Substitutions in a minibinder against a blue copper domain protein

The target is a blue (type 1) copper domain-containing protein from Chloroflexota.

Target sequence: MGASTFIESEVTVPKGQKLDLIDNVAAPHVIKNGTWNGSTPDPTTEPGAPTVNASFTGNDKQTVGPFNTAGTFKLYCTIHGGMKITIIVK

Starting sequence of the 89-residue minibinder: DLNNLFVRDITVRGLRVRIISTRKLSDDEMRVIRSIARTLADEFKAGKKKPAIIIGSDGLQATAMWDDDGNIVGPFIDNGNFIRIIVSN

Co-folded model of the target and the binder:
């Protein structure tokens, strides 16, 4: 397992639902709208995306959304290069 | 793959936890999975019905979805293997 990198992944969230982000270790994260293009952050926020700016100090959780617009939305960790995830809202 | 699933059953916080994988899991992998299972059991007992992403030191550890019977179905660990964790009464 890599120490600081998301393996790119996707999760499906039903339209109108919220999503829990659970930091299960004693490590900080900052999750925002956008993605990584290699080592370059891309903070582009897709139309209809909920605003996400969730900070974690370790062993804590934040709830984001609701995701009221169907579509594909990207989130990333601003402090861990390459850490990103794709949210599919149906 | 479809015909080579490994199944382990454990109890976490009084809940049944079934772990299904496409390969035999190491002791180190099982330690991570038990930590994830404890978090999922806490969500189950709290009655949370939202999708969740569980973040570890190595990045994405798991995702979780709730089925209509109230069981947690997931997570998938995306490291080239299929791993499923099912939490139920």
């Amino acid at each position: 397992m890599g120490a600081s990198t998301f393996i790119e992944s996707e999760v499906t969230v039903p339209k109108g639902q919220k999503l829990d982000l659970i930091d299960n270790v004693a490590a900080p994260h900052v999750i925002k709208n956008g993605t990584w293009n290699g080592s370059t952050p891309d903070p582009t926020t897709e139309p209809g995306a909920p605003t996400v700016n969730a900070s974690f100090t370790g062993n804590d959780k934040q709830t984001v959304g609701p995701f009221n617009t169907a579509g594909t939305f990207k989130l990333y960790c601003t402090i861990h290069g390459g850490m990103k995830i794709t949210i599919i809202v149906k | 793959d479809l015909n080579n699933l490994f199944v382990r059953d454990i109890t976490v916080r009084g809940l049944r936890v079934r772990i299904i994988s496409t390969r035999k899991l190491s002791d180190d992998e099982m330690r991570v999975i038990r930590s994830i299972a404890r978090t999922l059991a806490d969500e189950f007992k709290a009655g949370k019905k939202k999708p969740a992403i569980i973040i570890g030191s190595d990045g994405l550890q798991a995702t979780a979805m709730w089925d209509d019977d109230g069981n947690i179905v997931g997570p998938f660990i995306d490291n080239g293997n299929f791993i499923r964790i099912i939490v139920s009464n």

Nothing here is measured in a lab: the structures are predicted, and each effect is judged by how the model rates the interface.

The first variant combines I55->N and G59->S. Binder I55, in strand 3, forms backbone hydrogen bonds with target I22 and N24 and rests against I22 and H29, while binder loop residue G59 grazes target F6 and M83. Predicted binding is greatly reduced. The model cannot place the binder reliably. A polar asparagine may suit the site of I55 poorly, though the two substitutions are not tested apart.

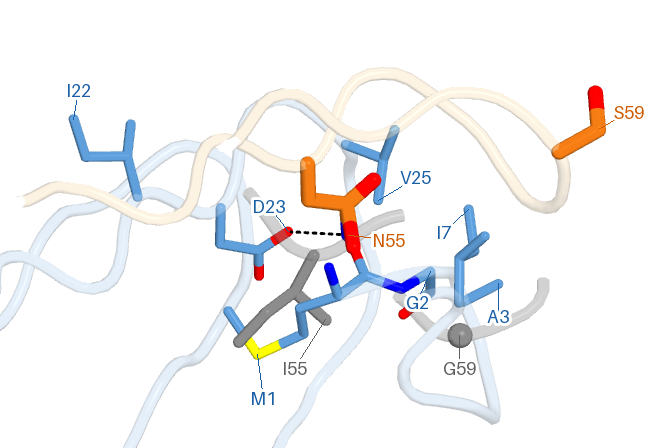
I55->N and G59->S, with old side chains in gray, new ones in orange and target residues, including I7, I22, D23 and V25, in blue. Throughout, dashed lines are the polar contacts of just the one model drawn; the text goes by what most predictions agree on, which may be fewer bonds.

Again from the starting sequence, I55->L changes only the branching of the side chain that lies against target I22 and H29. The result is a large predicted gain, and this variant becomes the parent sequence. L55 keeps the backbone bonds and now contacts target H29, I31, F56 and M83. Leucine branches farther from the backbone, which probably helps it reach this mostly hydrophobic cluster. Binder S57 and Q61 also gain hydrogen bonds to target H80 and N24, respectively, while binder K50 loses its salt bridge to target D20.

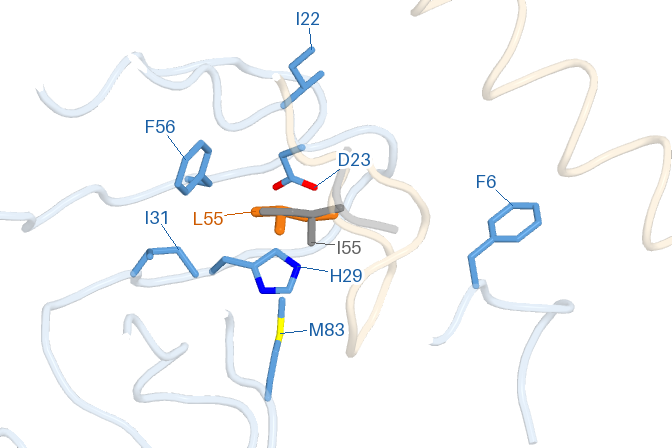
I55->L among target I22, H29, I31, F56 and M83.

I33->V in helix 1 is paired with I77->M in strand 5. Both original residues meet target F6, I33 only faintly. Computed binding goes down. Both new side chains lie against F6, and binder K50 regains its salt bridge, but binder Q61 loses its bond to target N24. These mixed changes offer no clear cause.

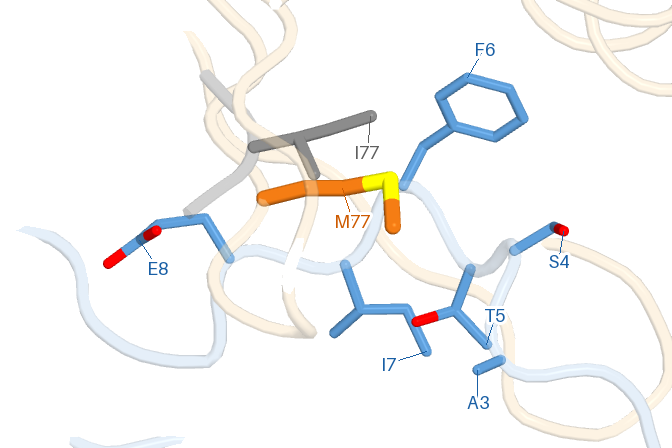
I77->M beside the target stretch from A3 to E8.

E43->R reverses a charge in helix 1, where the glutamate touches target I22, forms a salt bridge with target K61 and sits near the like charge of target D20. Predicted binding is essentially unchanged, and the parent sequence keeps E43. The arginine still touches I22, but pairs with D20 and lies close to K61. With opposite target charges side by side, the reversal seems to exchange one attraction and one repulsion for another of each.

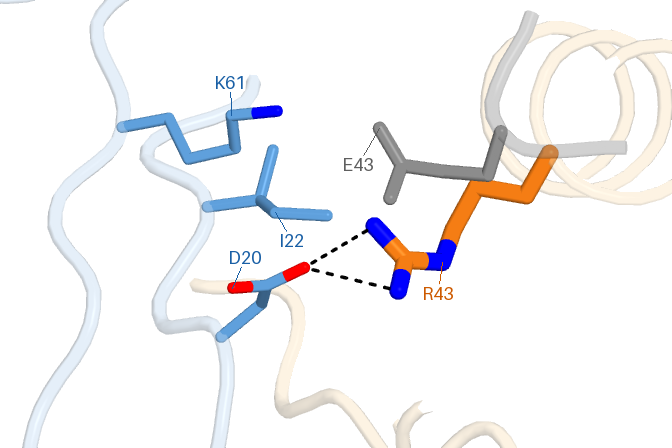
E43->R with target D20, I22 and K61.

The next variant carries Q61->I in strand 4 and I83->N in strand 6. In the parent sequence, Q61 hydrogen-bonds to target N24 and I83 leans on target F6. Predicted affinity is much lower, and no dependable complex emerges. Isoleucine cannot make a side-chain hydrogen bond, and asparagine offers an aromatic ring little nonpolar surface, so either change could be responsible.

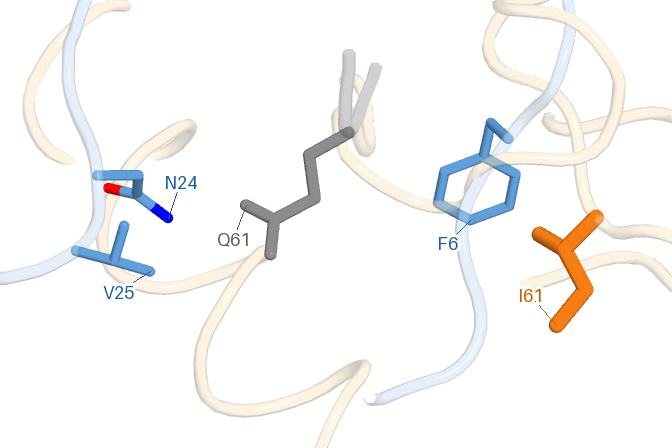
Q61->I laid onto the pose of the parent sequence, near target F6, N24 and V25.

I36->A shortens a helix 1 side chain that contacts target F6. This variant is far inferior by the score, with an uncertain binding position. The missing bulk may matter for that contact, or for supporting the helix within the binder's own fold.

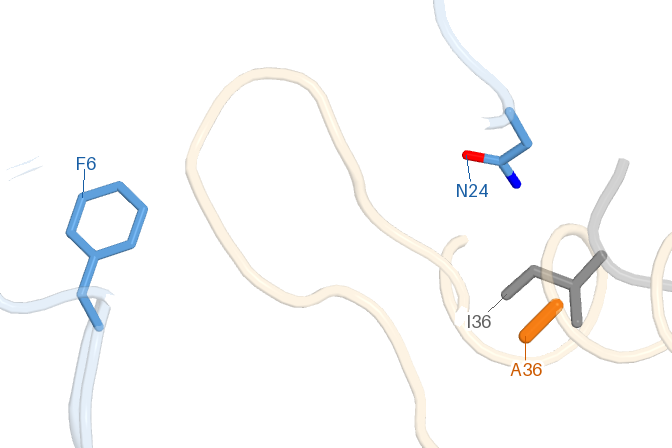
I36->A with target F6 and N24.

S57->Y puts an aromatic ring on a strand 3 residue whose backbone hydrogen-bonds to target H80. Computed binding drops sharply. The model settles on no trustworthy arrangement, so it is only an inference that tyrosine is too large for a place where the backbone approaches the target closely.

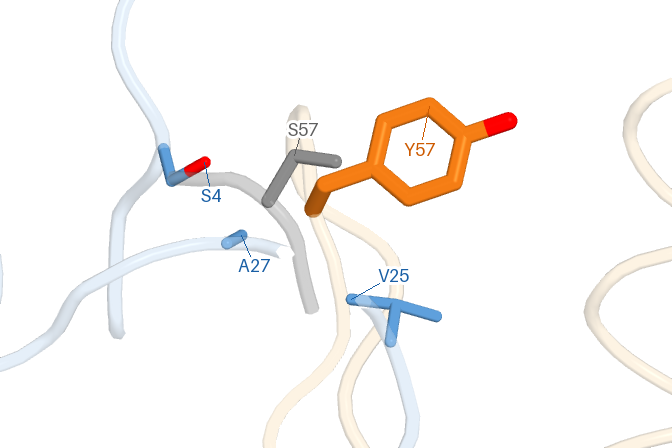
S57->Y near target S4, V25 and A27.

S35->F and I54->K together alter two neighbors of target N24: S35 hydrogen-bonds to it from helix 1, and I54 presses against it from strand 3. There is a large predicted loss, and the binder has no well-defined placement. Replacing a small hydrogen-bonding group with a ring and putting a charge at a packing position are both plausible causes.

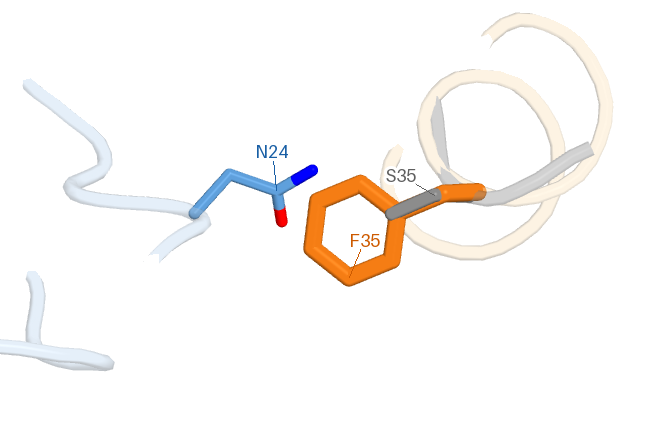
S35->F superimposed on the pose of the parent sequence, beside target N24.

G56->I adds a branched side chain in strand 3, where the glycine backbone hydrogen-bonds to target H29. Predicted affinity is far lower. The complex is too uncertain for its contacts to be read, but this closely fitted stretch of strand probably has no room for isoleucine.

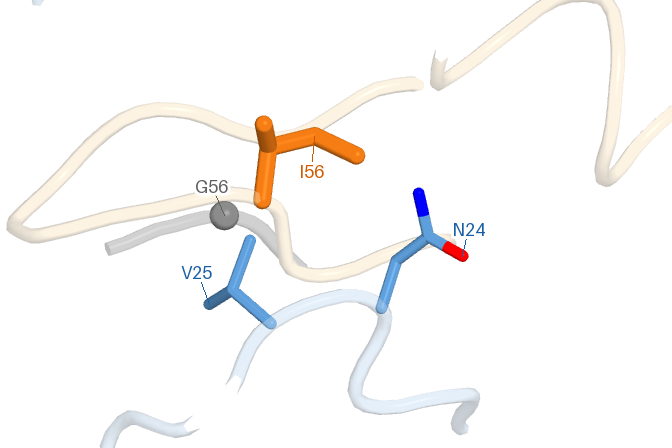
G56->I with target N24 and V25.

T63->A trims a strand 4 residue that only brushes target E10. Predicted binding is reduced. A63 contacts target V11, and binder K50 loses touch with the target's own T63. The contacts explain little here; threonine favors β-strands more than alanine does, so the cost may lie within the binder's sheet.

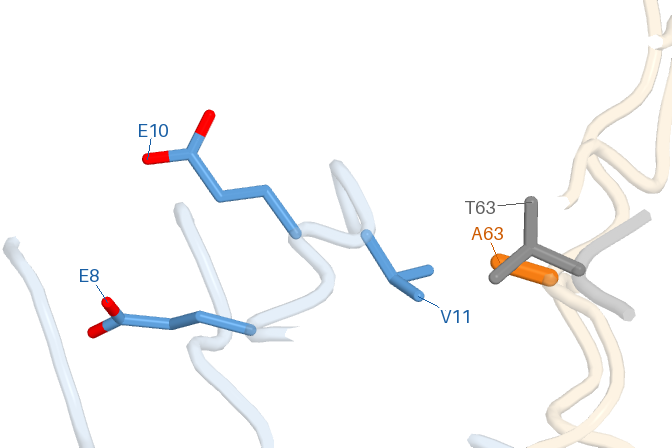
Binder T63->A near target E8, E10 and V11.

S57->T and D58->E each add a carbon near target H80, which bonds to the backbone of S57 and touches loop residue D58. The variant is inferior by the score. T57 keeps the backbone bond, E58 contacts target M1 instead of H80, and binder K50 recovers its salt bridge. Lost packing on H80 may contribute, as may extra bulk at position 57, which would agree with the tyrosine result.

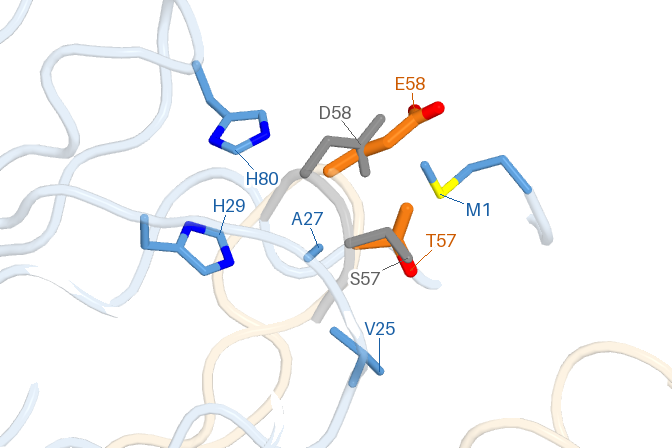
S57->T and D58->E with target M1, V25, A27, H29 and H80.

P75->N replaces a strand 5 proline in marginal contact with target F6. Predicted binding is greatly improved, and the parent sequence now carries both I55->L and P75->N. N75 itself has no consistent target contact. Elsewhere, binder Q61 switches its hydrogen bond from target N24 to S9, binder K50 pairs again with target D20, and binder P51 meets target L19, while binder S57 lets go of target H80. Proline lacks a backbone NH and fits poorly in most strands, so removing it may let the sheet settle differently against the target.

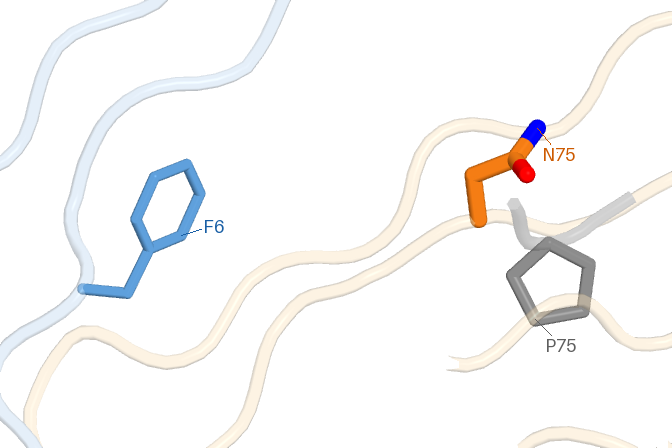
P75->N with target F6.

On this new parent sequence, A52->N enlarges a strand 3 residue that sits against target D20. Computed binding falls steeply. N52 contacts target I22 instead, and binder Q61 loses its hold on target S9, although the bond from binder S57 to target H80 returns. Position 52 lies between two binder residues that pair with the target backbone, and a larger polar group there may shift the whole sheet.

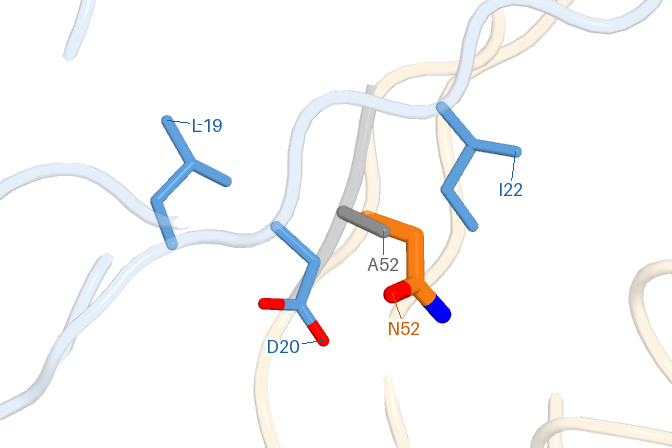
A52->N beside target L19, D20 and I22.

T39->V is combined with I77->M. T39, in helix 1, touches target I22 and hydrogen-bonds to target N24, whereas I77 has no stable target contact in this parent sequence. Predicted affinity is lower. V39 lies against both I22 and N24 but cannot form the hydrogen bond, and M77 finds no lasting partner. The missing hydroxyl is a likely cause, though I77->M also appears in an earlier losing pair and cannot be excluded.

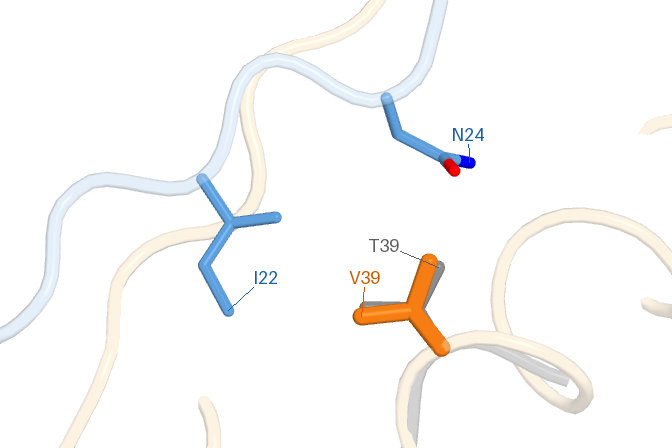
T39->V with target I22 and N24.

E43->R is tried again with N75 present, the glutamate still touching target I22 and bridging to target K61 near D20. Once more, predicted affinity is about level, and the substitution is not kept. R43 forms a salt bridge with target D20 while binder K50 loses its own, and both R43 and binder K48 lie near the positive target K61. The arginine appears to take over an existing partner without adding anything overall.

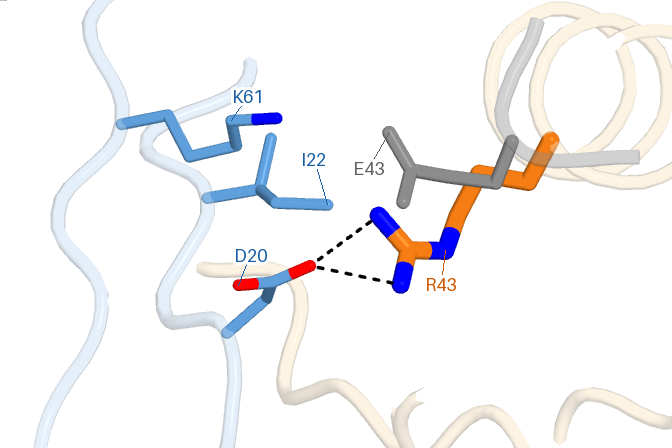
E43->R in the N75 background, with target D20, I22 and K61.

I36->S places a small polar residue in helix 1, where the isoleucine now only skims target N24. The predicted loss is large. Serine skims N24 just as lightly, but binder Q61 loses its contacts with target S9 and M83, even as a few others form elsewhere. Taken with I36->A, this suggests that hydrophobic bulk at position 36 holds the binder in shape, whatever target residue it touches.

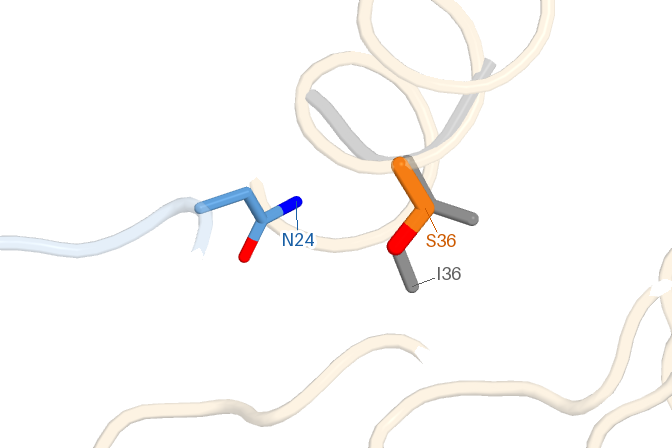
I36->S with target N24.

I77->T makes a strand 5 residue with no persistent target contact smaller and more polar. Computed binding stays about the same, and I77 is retained. The threonine does not engage the target steadily either, and its similar β-branched shape presumably serves the strand about as well.

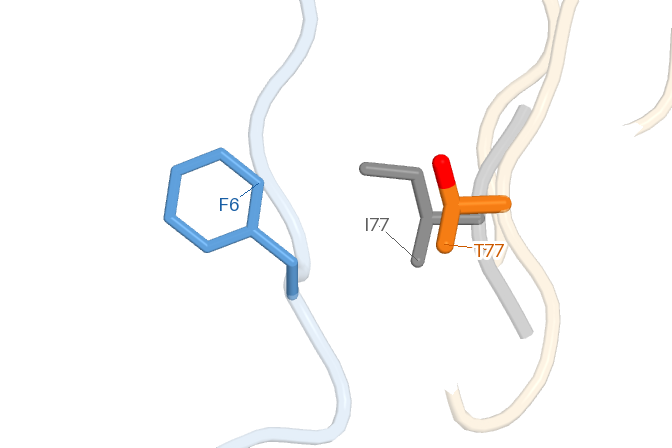
I77->T with target F6.

Q61->H is paired with F82->K. Binder Q61 hydrogen-bonds to target S9 and to the backbone of target I7 and K84, and it touches S9 and M83; binder F82, in strand 6, has no regular target partner. Predicted binding is improved, and both substitutions are kept. H61 retains the bonds to S9 and K84, gives up the one to I7, and lies against target M83 and I85. K82 reaches target F6 and forms a salt bridge with target E8, while binder T63 gains contact with S9. The histidine ring's packing and the new charge pair could each help, and their shares cannot be separated.

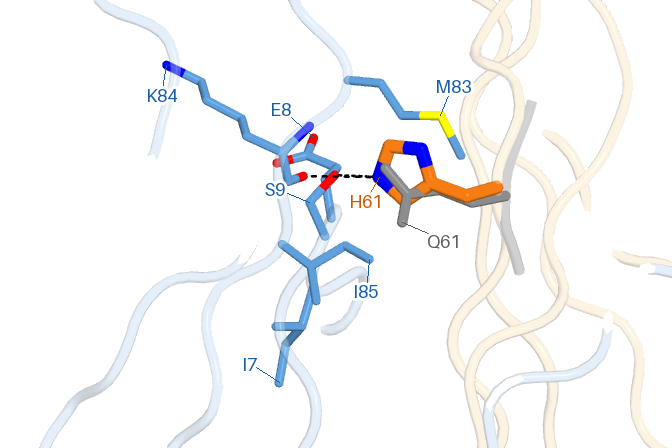
Q61->H among target I7, E8, S9, M83, K84 and I85.

That variant is the best of the series. It carries I55->L, Q61->H, P75->N and F82->K, is far superior to the starting sequence by the score, and has a confidently predicted interface.

Final sequence: DLNNLFVRDITVRGLRVRIISTRKLSDDEMRVIRSIARTLADEFKAGKKKPAIILGSDGLHATAMWDDDGNIVGNFIDNGNKIRIIVSN

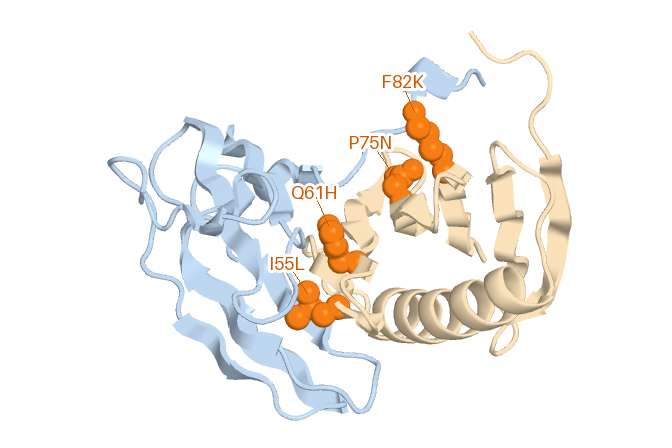
The final complex, with the target in pale blue, the binder in pale orange and the side chains that differ from the start as orange spheres.

The predictions favor a binder that pairs a strand with target D20, I22 and N24, here through the backbone of P51, I53 and L55. Hydrophobic side chains anchor this strand: I53, which is never varied, covers target V11, L19, L21 and I85, and leucine does much better than isoleucine at position 55, reaching target I31, F56 and M83. Small residues are favored around these anchors, at binder A52, G56 and S57.

On one flank, the predictions favor keeping the hydroxyls of binder S35 and T39 at target N24. On the other, they favor a residue at binder position 61 that can hydrogen-bond to target S9 and the K84 backbone, together with a lysine at 82 facing target E8. All of these preferences rest on paired substitutions. Glutamate and arginine do about equally well at binder position 43, between target D20 and K61.

The predictions also depend on binder residues that have little target contact when tested, favoring a bulky hydrophobic side chain at 36, threonine over alanine at 63, and asparagine over proline at 75. The changes to avoid, on this computed evidence, are added bulk at the small positions of the pairing strand, a shrunken I36, loss of the flanking hydrogen-bonding groups and a proline at position 75 of strand 5.